A minibinder against acylphosphatase

The target is acylphosphatase, with the sequence: MLPKHYRSQRVCRSVCERVAACQAFRSTMSSEDLMSVDYEVYGRVQGVFFRKYTQAEGKRLGLVGWVQNTDAGTVQGQLQGPSSKVKEMQEWLQSTGSPQSKIMKAEFKNEKKIQSLDHSTFKIVRP

The starting binder is: MSEELKRLDRYLNYAIKILKAYGVEYELFDMDEDEEGKYYIKARVKKGTFEFYLYKNYLEYRTPSGKIIRVRYEEVERGTFIQ

Backbone model:
Amino acid sequence: MLPKHYRSQRVCRSVCERVAACQAFRSTMSSEDLMSVDYEVYGRVQGVFFRKYTQAEGKRLGLVGWVQNTDAGTVQGQLQGPSSKVKEMQEWLQSTGSPQSKIMKAEFKNEKKIQSLDHSTFKIVRP
Amino acid sequence: MSEELKRLDRYLNYAIKILKAYGVEYELFDMDEDEEGKYYIKARVKKGTFEFYLYKNYLEYRTPSGKIIRVRYEEVERGTFIQ
């Protein structure tokens, strides 16, 4: 139980509890906000290793989220992380992709600032 | 580039090298990892399809005529894989 007069210091308790909180704060204490965005990529994007390259690029940028093929022939998913890295990933999804892909367009939805990450890694989701 | 992506790039290069050795016009149209983690690459050509199945130290491929050939990656690199 925290002392009532430790209002500004209330979360400073045991080392274990503070380490977990500090790790979360260090994650959000980068020079920028954490962002979340959903995406869908259109074009020749299935059967070209697109999900593997998306996962690898997301991990390289320190992002978390997921990527999945759709029945409509597109690739969809979610990106979360520092705003500048999300923007880099969005550009990659719009113009680069996997070596054998041909991207027609990428659409982004639900772009929002978040307080914490909803994922622990960047996963490929299978139907 | 991660080790996984370097491996995928090598797989693509091996398949392409074999296709070039056959001297055919080709289009890569399907390449992915199956549910068991096995990588495959498929190429459309005039007479049908080449199918490549990529393993750790070798690949197997099926020609449009249905012939199945196994080649070690070192043989692909040396150019000694077509008889």

All structures and changes in binding described here come from computation, not experiment.

Step 1. Aspartate in place of the binder's Met31, isoleucine in place of Asp32 and phenylalanine in place of Tyr40 are predicted to improve binding greatly. Met31 meets the backbone of target Gly47, Val48 and Phe49 through its own backbone. In a shifted pose, Asp31 hydrogen-bonds to that loop through its side chain and takes over the salt bridge to target Arg51 from Asp32. Ile32 and Phe40 make no lasting contact, so the carboxylate is the likeliest cause, though it is not tested alone. This design becomes the incumbent.

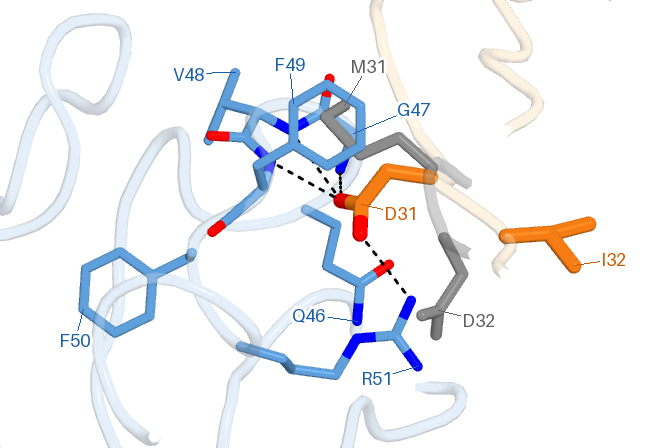
Replacements Met31 to aspartate and Asp32 to isoleucine by target Gln46 to Arg51, with the old binder overlaid on the new pose (old side chains gray, new orange, target residues blue). Only one of the repeated predictions is pictured each time, with dashes for its possible hydrogen bonds; the text counts only contacts that most of the models share.

Step 2. With valine in place of Leu28 and tyrosine in place of Asp31, the design is far less likely to bind, by the model, and finds no reliable pose. Leu28 rests against target Gly47. A bulky, neutral ring at position 31 probably cannot reproduce aspartate's hold on the target loop and Arg51. The incumbent stays.

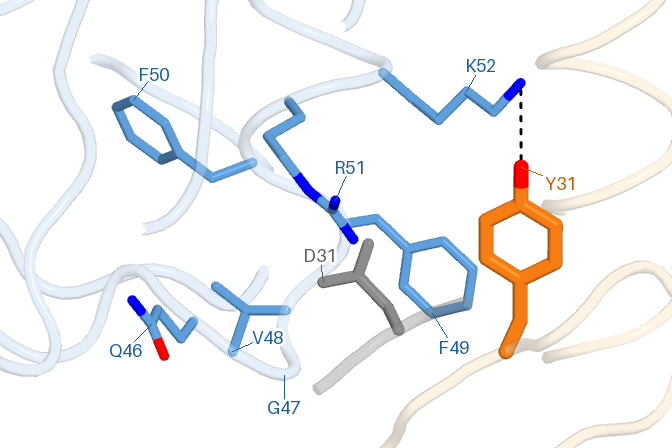
Tyrosine in place of Asp31, beside target Gln46 to Lys52.

Step 3. Lysine in place of Leu12, histidine in place of Asp31 and valine in place of Ile41 are predicted to be severely damaging. Leu12 and Ile41 both lie against target Phe49. The variant cannot be placed with confidence, but it plausibly disturbs both the nonpolar cover of that ring and the carboxylate's bonds.

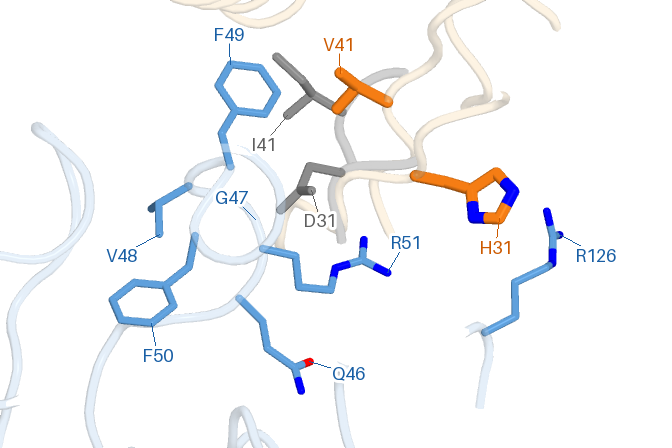
Histidine in place of Asp31 and valine in place of Ile41, with target Gln46 to Arg51 and Arg126.

Step 4. Alanine in place of Glu4, arginine in place of Leu12 and valine in place of Ile16 are predicted to impair binding sharply, leaving the pose uncertain. Alanine cannot keep Glu4's salt bridge to target Lys52, and valine shortens a side chain touching target Gln100. Arginine brings charge beside target Val48 and Phe49, probably a poor match.

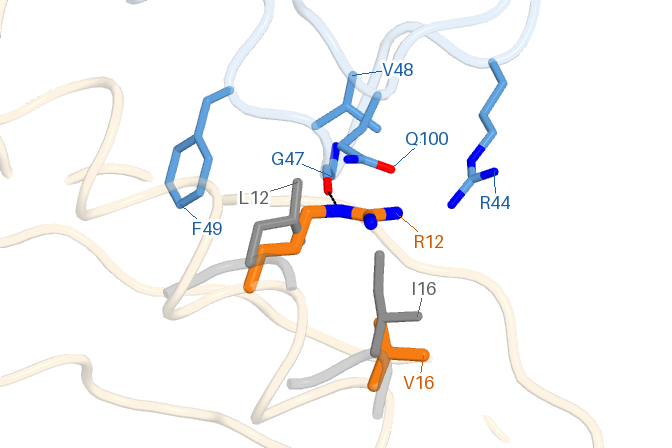
Arginine in place of Leu12 and valine in place of Ile16, near target Val48, Phe49 and Gln100.

Step 5. Phenylalanine in place of Leu5, methionine in place of Ile16 and glutamate in place of Tyr39 make binding much less likely, by the model. Phe5 keeps leucine's contacts with target Tyr53 and Ala56, while Met16 only grazes target Gln100. Glu39 trades contact with target Phe49 for a salt bridge to Lys52, which may be poor compensation for lost aromatic packing.

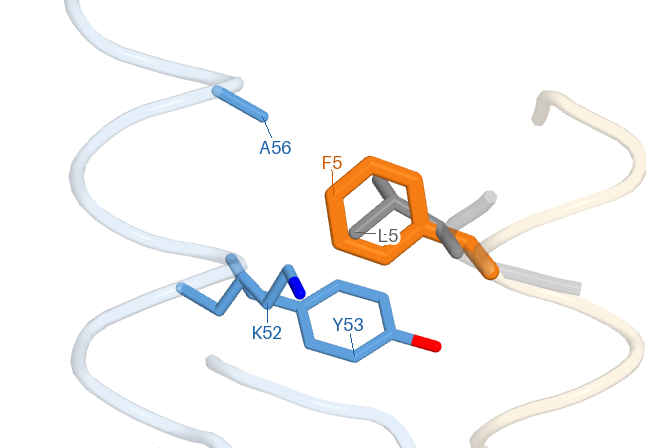
Phenylalanine in place of Leu5, with target Lys52, Tyr53 and Ala56.

Step 6. Glutamate in place of Ile32, with phenylalanine in place of Leu54, is predicted to be advantageous. Ile32 has no stable partner, whereas Glu32 pairs with target Arg51 and Arg126, although the binder's Asp30 loses its bridge to Arg51. Phe54 makes no lasting contact, which suggests that charge matching supplies the gain. Both replacements enter the incumbent.

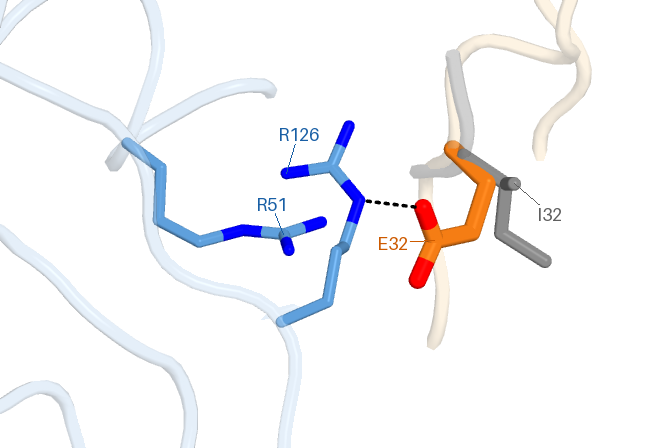
Glutamate in place of Ile32, with target Arg51 and Arg126.

Step 7. Serine in place of Asp9, glutamate in place of Lys20 and phenylalanine in place of Asp34 are predicted to improve binding. Asp9 only brushes target Tyr53 and Pro99; the small, neutral Ser9 hydrogen-bonds to target Gln100. The binder's Asp30 regains its salt bridge, while Leu5, Ile16 and Leu28 lose some packing. Positions 20 and 34 have no steady partners but may contribute indirectly. This variant is the new incumbent.

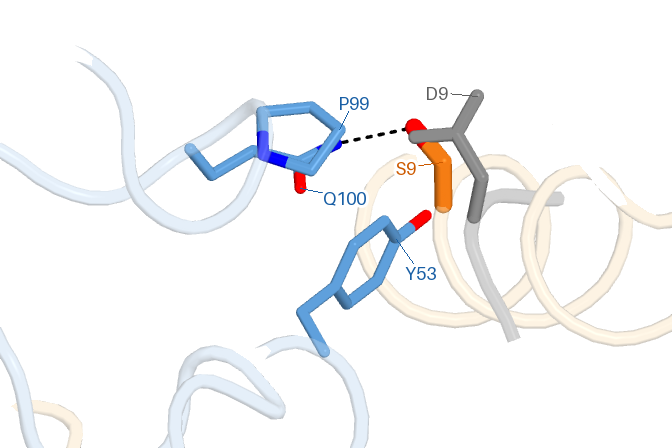
Serine in place of Asp9, near target Tyr53, Pro99 and Gln100.

Step 8. Aspartate in place of Glu4, tyrosine in place of Leu5 and lysine in place of Glu33 are predicted to be very damaging. Both glutamates pair with target Lys52, so shortening one and reversing the other's charge probably weakens that attraction. Tyrosine may also crowd target Tyr53 and Ala56, though no dependable pose is available to show it.

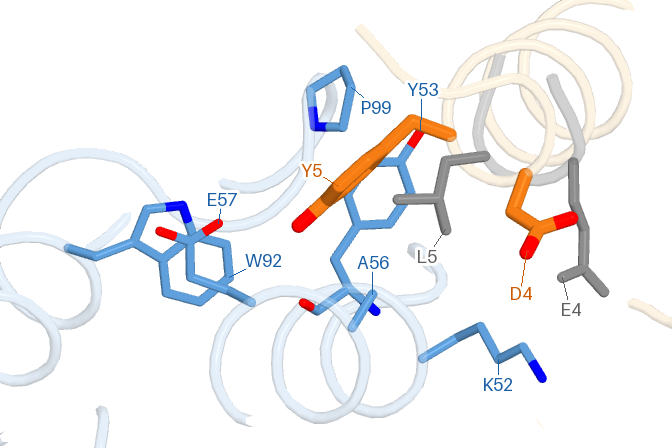
Tyrosine in place of Leu5 and aspartate in place of Glu4, overlaid on the earlier pose near target Lys52, Tyr53 and Ala56.

Step 9. A design with phenylalanine in place of Met1, tryptophan in place of Leu8 and isoleucine in place of Leu28 is far less likely to bind, by the model. In the incumbent, Met1 touches target Tyr53, Leu8 meets Phe49 and Lys52, and Leu28 meets Gly47. The variant has no settled pose. All its replacements are hydrophobic, suggesting a problem of size or shape.

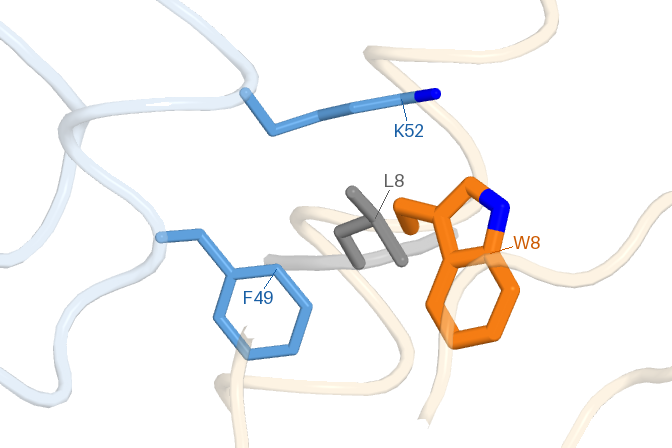
Tryptophan in place of Leu8, with target Phe49 and Lys52.

Step 10. Valine in place of Leu8 and methionine in place of Phe40 are predicted to impair binding greatly, and no convincing complex forms in the model. Phe40 only skims target Phe49, so suspicion falls on valine, which may not reach target Phe49 and Lys52 and suits a helix less well than leucine.

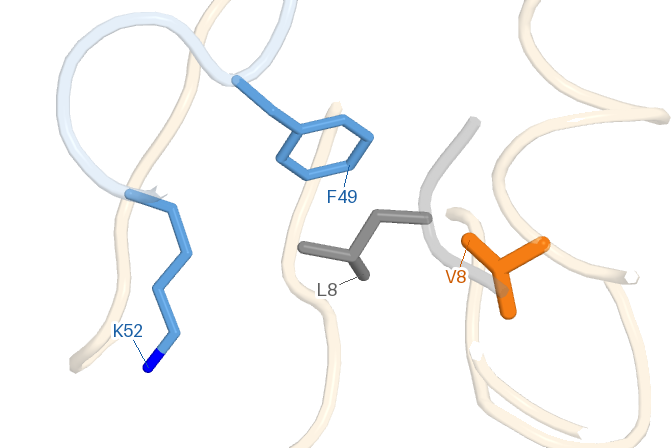
Valine in place of Leu8, overlaid on the earlier pose by target Phe49 and Lys52.

Step 11. Alanine in place of both Leu12 and Asp30 is predicted to be highly damaging. A methyl group is unlikely to match Leu12's reach across target Val48, Phe49 and Gln100, and cannot form Asp30's salt bridge to target Arg51. The pose is unresolved, and either loss could be responsible.

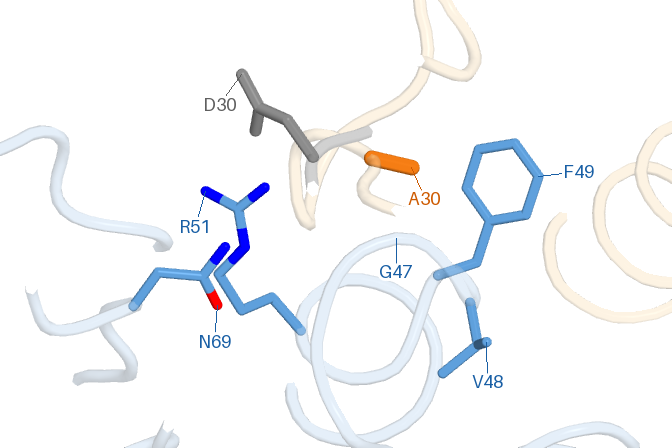
Alanine in place of Asp30, overlaid on the earlier pose near target Gly47 to Phe49, Arg51 and Asn69.

Step 12. Phenylalanine in place of Leu8, methionine in place of Leu28 and glutamine in place of Phe29 leave the design much less likely to bind, by the model. Phe8 adds contact with target Tyr53, and position 28 moves from target Gly47 to Phe49. The pose shifts, costing Glu4 its salt bridge and Leu5 and Ser9 their backbone hydrogen bonds to the target. The larger ring may displace the binder's first helix.

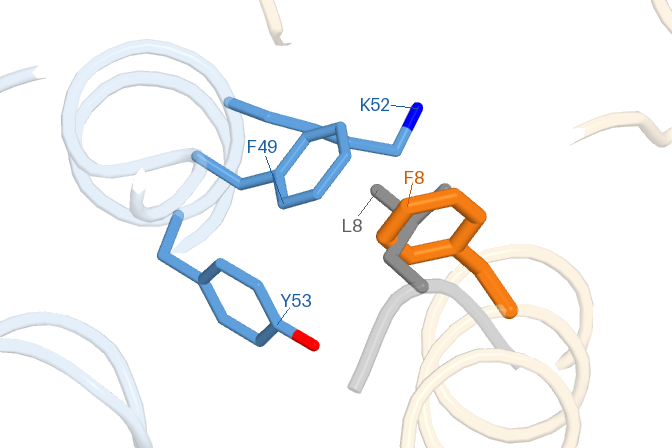
Phenylalanine in place of Leu8, with target Phe49, Lys52 and Tyr53.

Step 13. Lysine in place of Leu5, methionine in place of Lys6 and leucine in place of Asp31 are predicted to impair binding severely, with no trustworthy pose. Leucine resembles aspartate in shape, but its side chain cannot hydrogen-bond to the target loop or pair with Arg51. Lys5 also puts charge where leucine lies against target Tyr53 and Ala56.

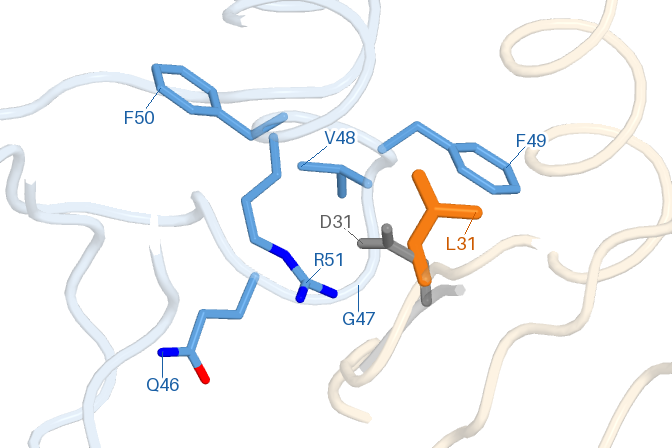
Leucine in place of Asp31, overlaid on the earlier pose beside target Gln46 to Arg51.

Step 14. With leucine in place of Ser9, lysine in place of Glu20 and methionine in place of Asp31, binding is far less likely, by the model. The variant's placement is uncertain. It lacks both the hydroxyl that serves target Gln100 and the carboxylate that serves the target's Gly47 loop, which probably explains the decline.

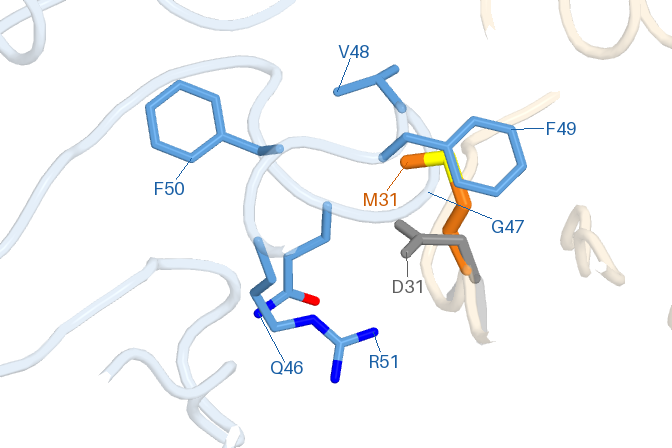
Methionine in place of Asp31, overlaid on the earlier pose beside target Gln46 to Arg51.

Step 15. Tyrosine in place of Phe29 and arginine in place of Glu32 are predicted to be strongly damaging. Phe29 has only glancing contacts, while Glu32 pairs with target Arg126; neither new residue engages the target steadily. Repulsion between Arg32 and the target's arginines is a reasonable explanation.

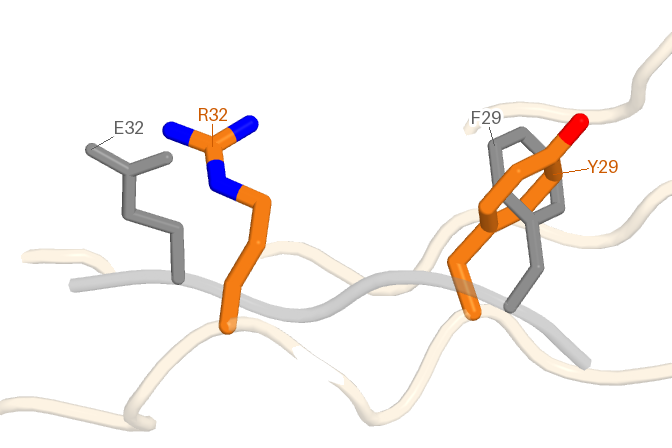
Tyrosine in place of Phe29 and arginine in place of Glu32, with the old binder overlaid on the new pose and no target residue close enough to draw.

Step 16. Phenylalanine in place of Leu5 and valine in place of Leu12 are predicted to impair binding heavily, and the model settles on no pose. Phe5 keeps its contacts in step 5, hinting that reduced cover of target Val48 and Phe49 matters here. Both Phe5 variants fare badly, however, so the ring is not cleared.

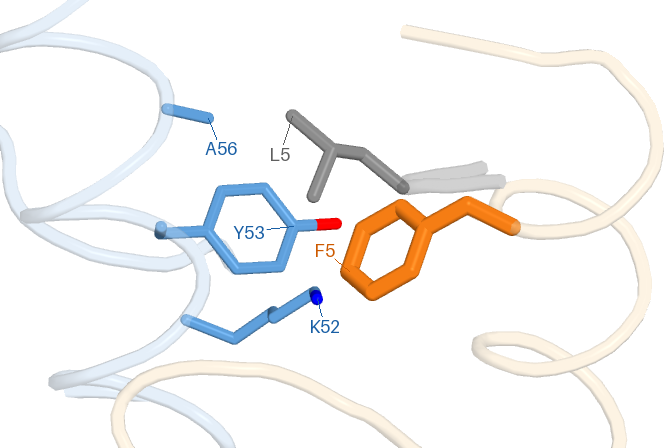
Phenylalanine in place of Leu5, overlaid on the earlier pose by target Lys52, Tyr53 and Ala56.

Step 17. Methionine in place of Asp31 and aspartate in place of Glu32 make the design far less likely to bind, by the model. Asp32 bridges target Arg51 and Arg126, but Met31 hydrogen-bonds only to target Gly47, backbone to backbone. The pose shifts and Ser9 loses target Gln100. An acid next door apparently cannot substitute for Asp31.

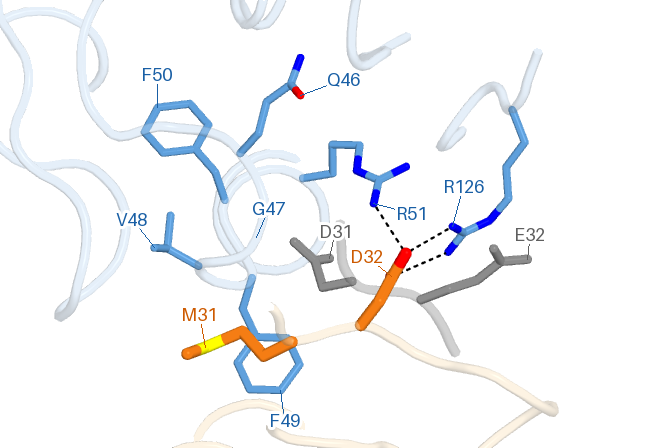
Methionine in place of Asp31 and aspartate in place of Glu32, with target Gln46 to Arg51 and Arg126.

The best design is the incumbent from step 7, carrying the replacements of steps 1, 6 and 7. Its interface is confidently modelled, and it is predicted to be far more likely to bind than the start.

Its sequence is: MSEELKRLSRYLNYAIKILEAYGVEYELFDDEEFEEGKYFIKARVKKGTFEFYFYKNYLEYRTPSGKIIRVRYEEVERGTFIQ

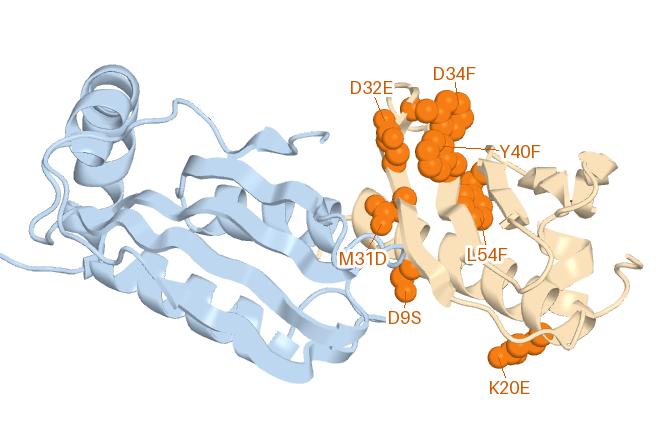
The final complex, with the target pale blue, the binder pale orange and side chains that differ from the start as orange spheres.

The predictions favor aspartate at binder position 31, bonded to the backbone of target Gly47 to Phe49 and paired with Arg51. Further acids complement the target's basic residues: Asp30 for Arg51, Glu32 for Arg126, and Glu4 and Glu33 for Lys52. The binder's Leu8, Leu12, Tyr39 and Ile41 give target Phe49 hydrophobic surroundings, Leu5 covers target Tyr53 and Ala56, and the polar Ser9 and Asn13 hydrogen-bond to target Gln100.

The predictions disfavor losing Asp31, resizing the leucines at 5, 8 and 12, and placing positive charge at 5, 12, 32 or 33. Because every step combines replacements, each preference for a single position remains an inference.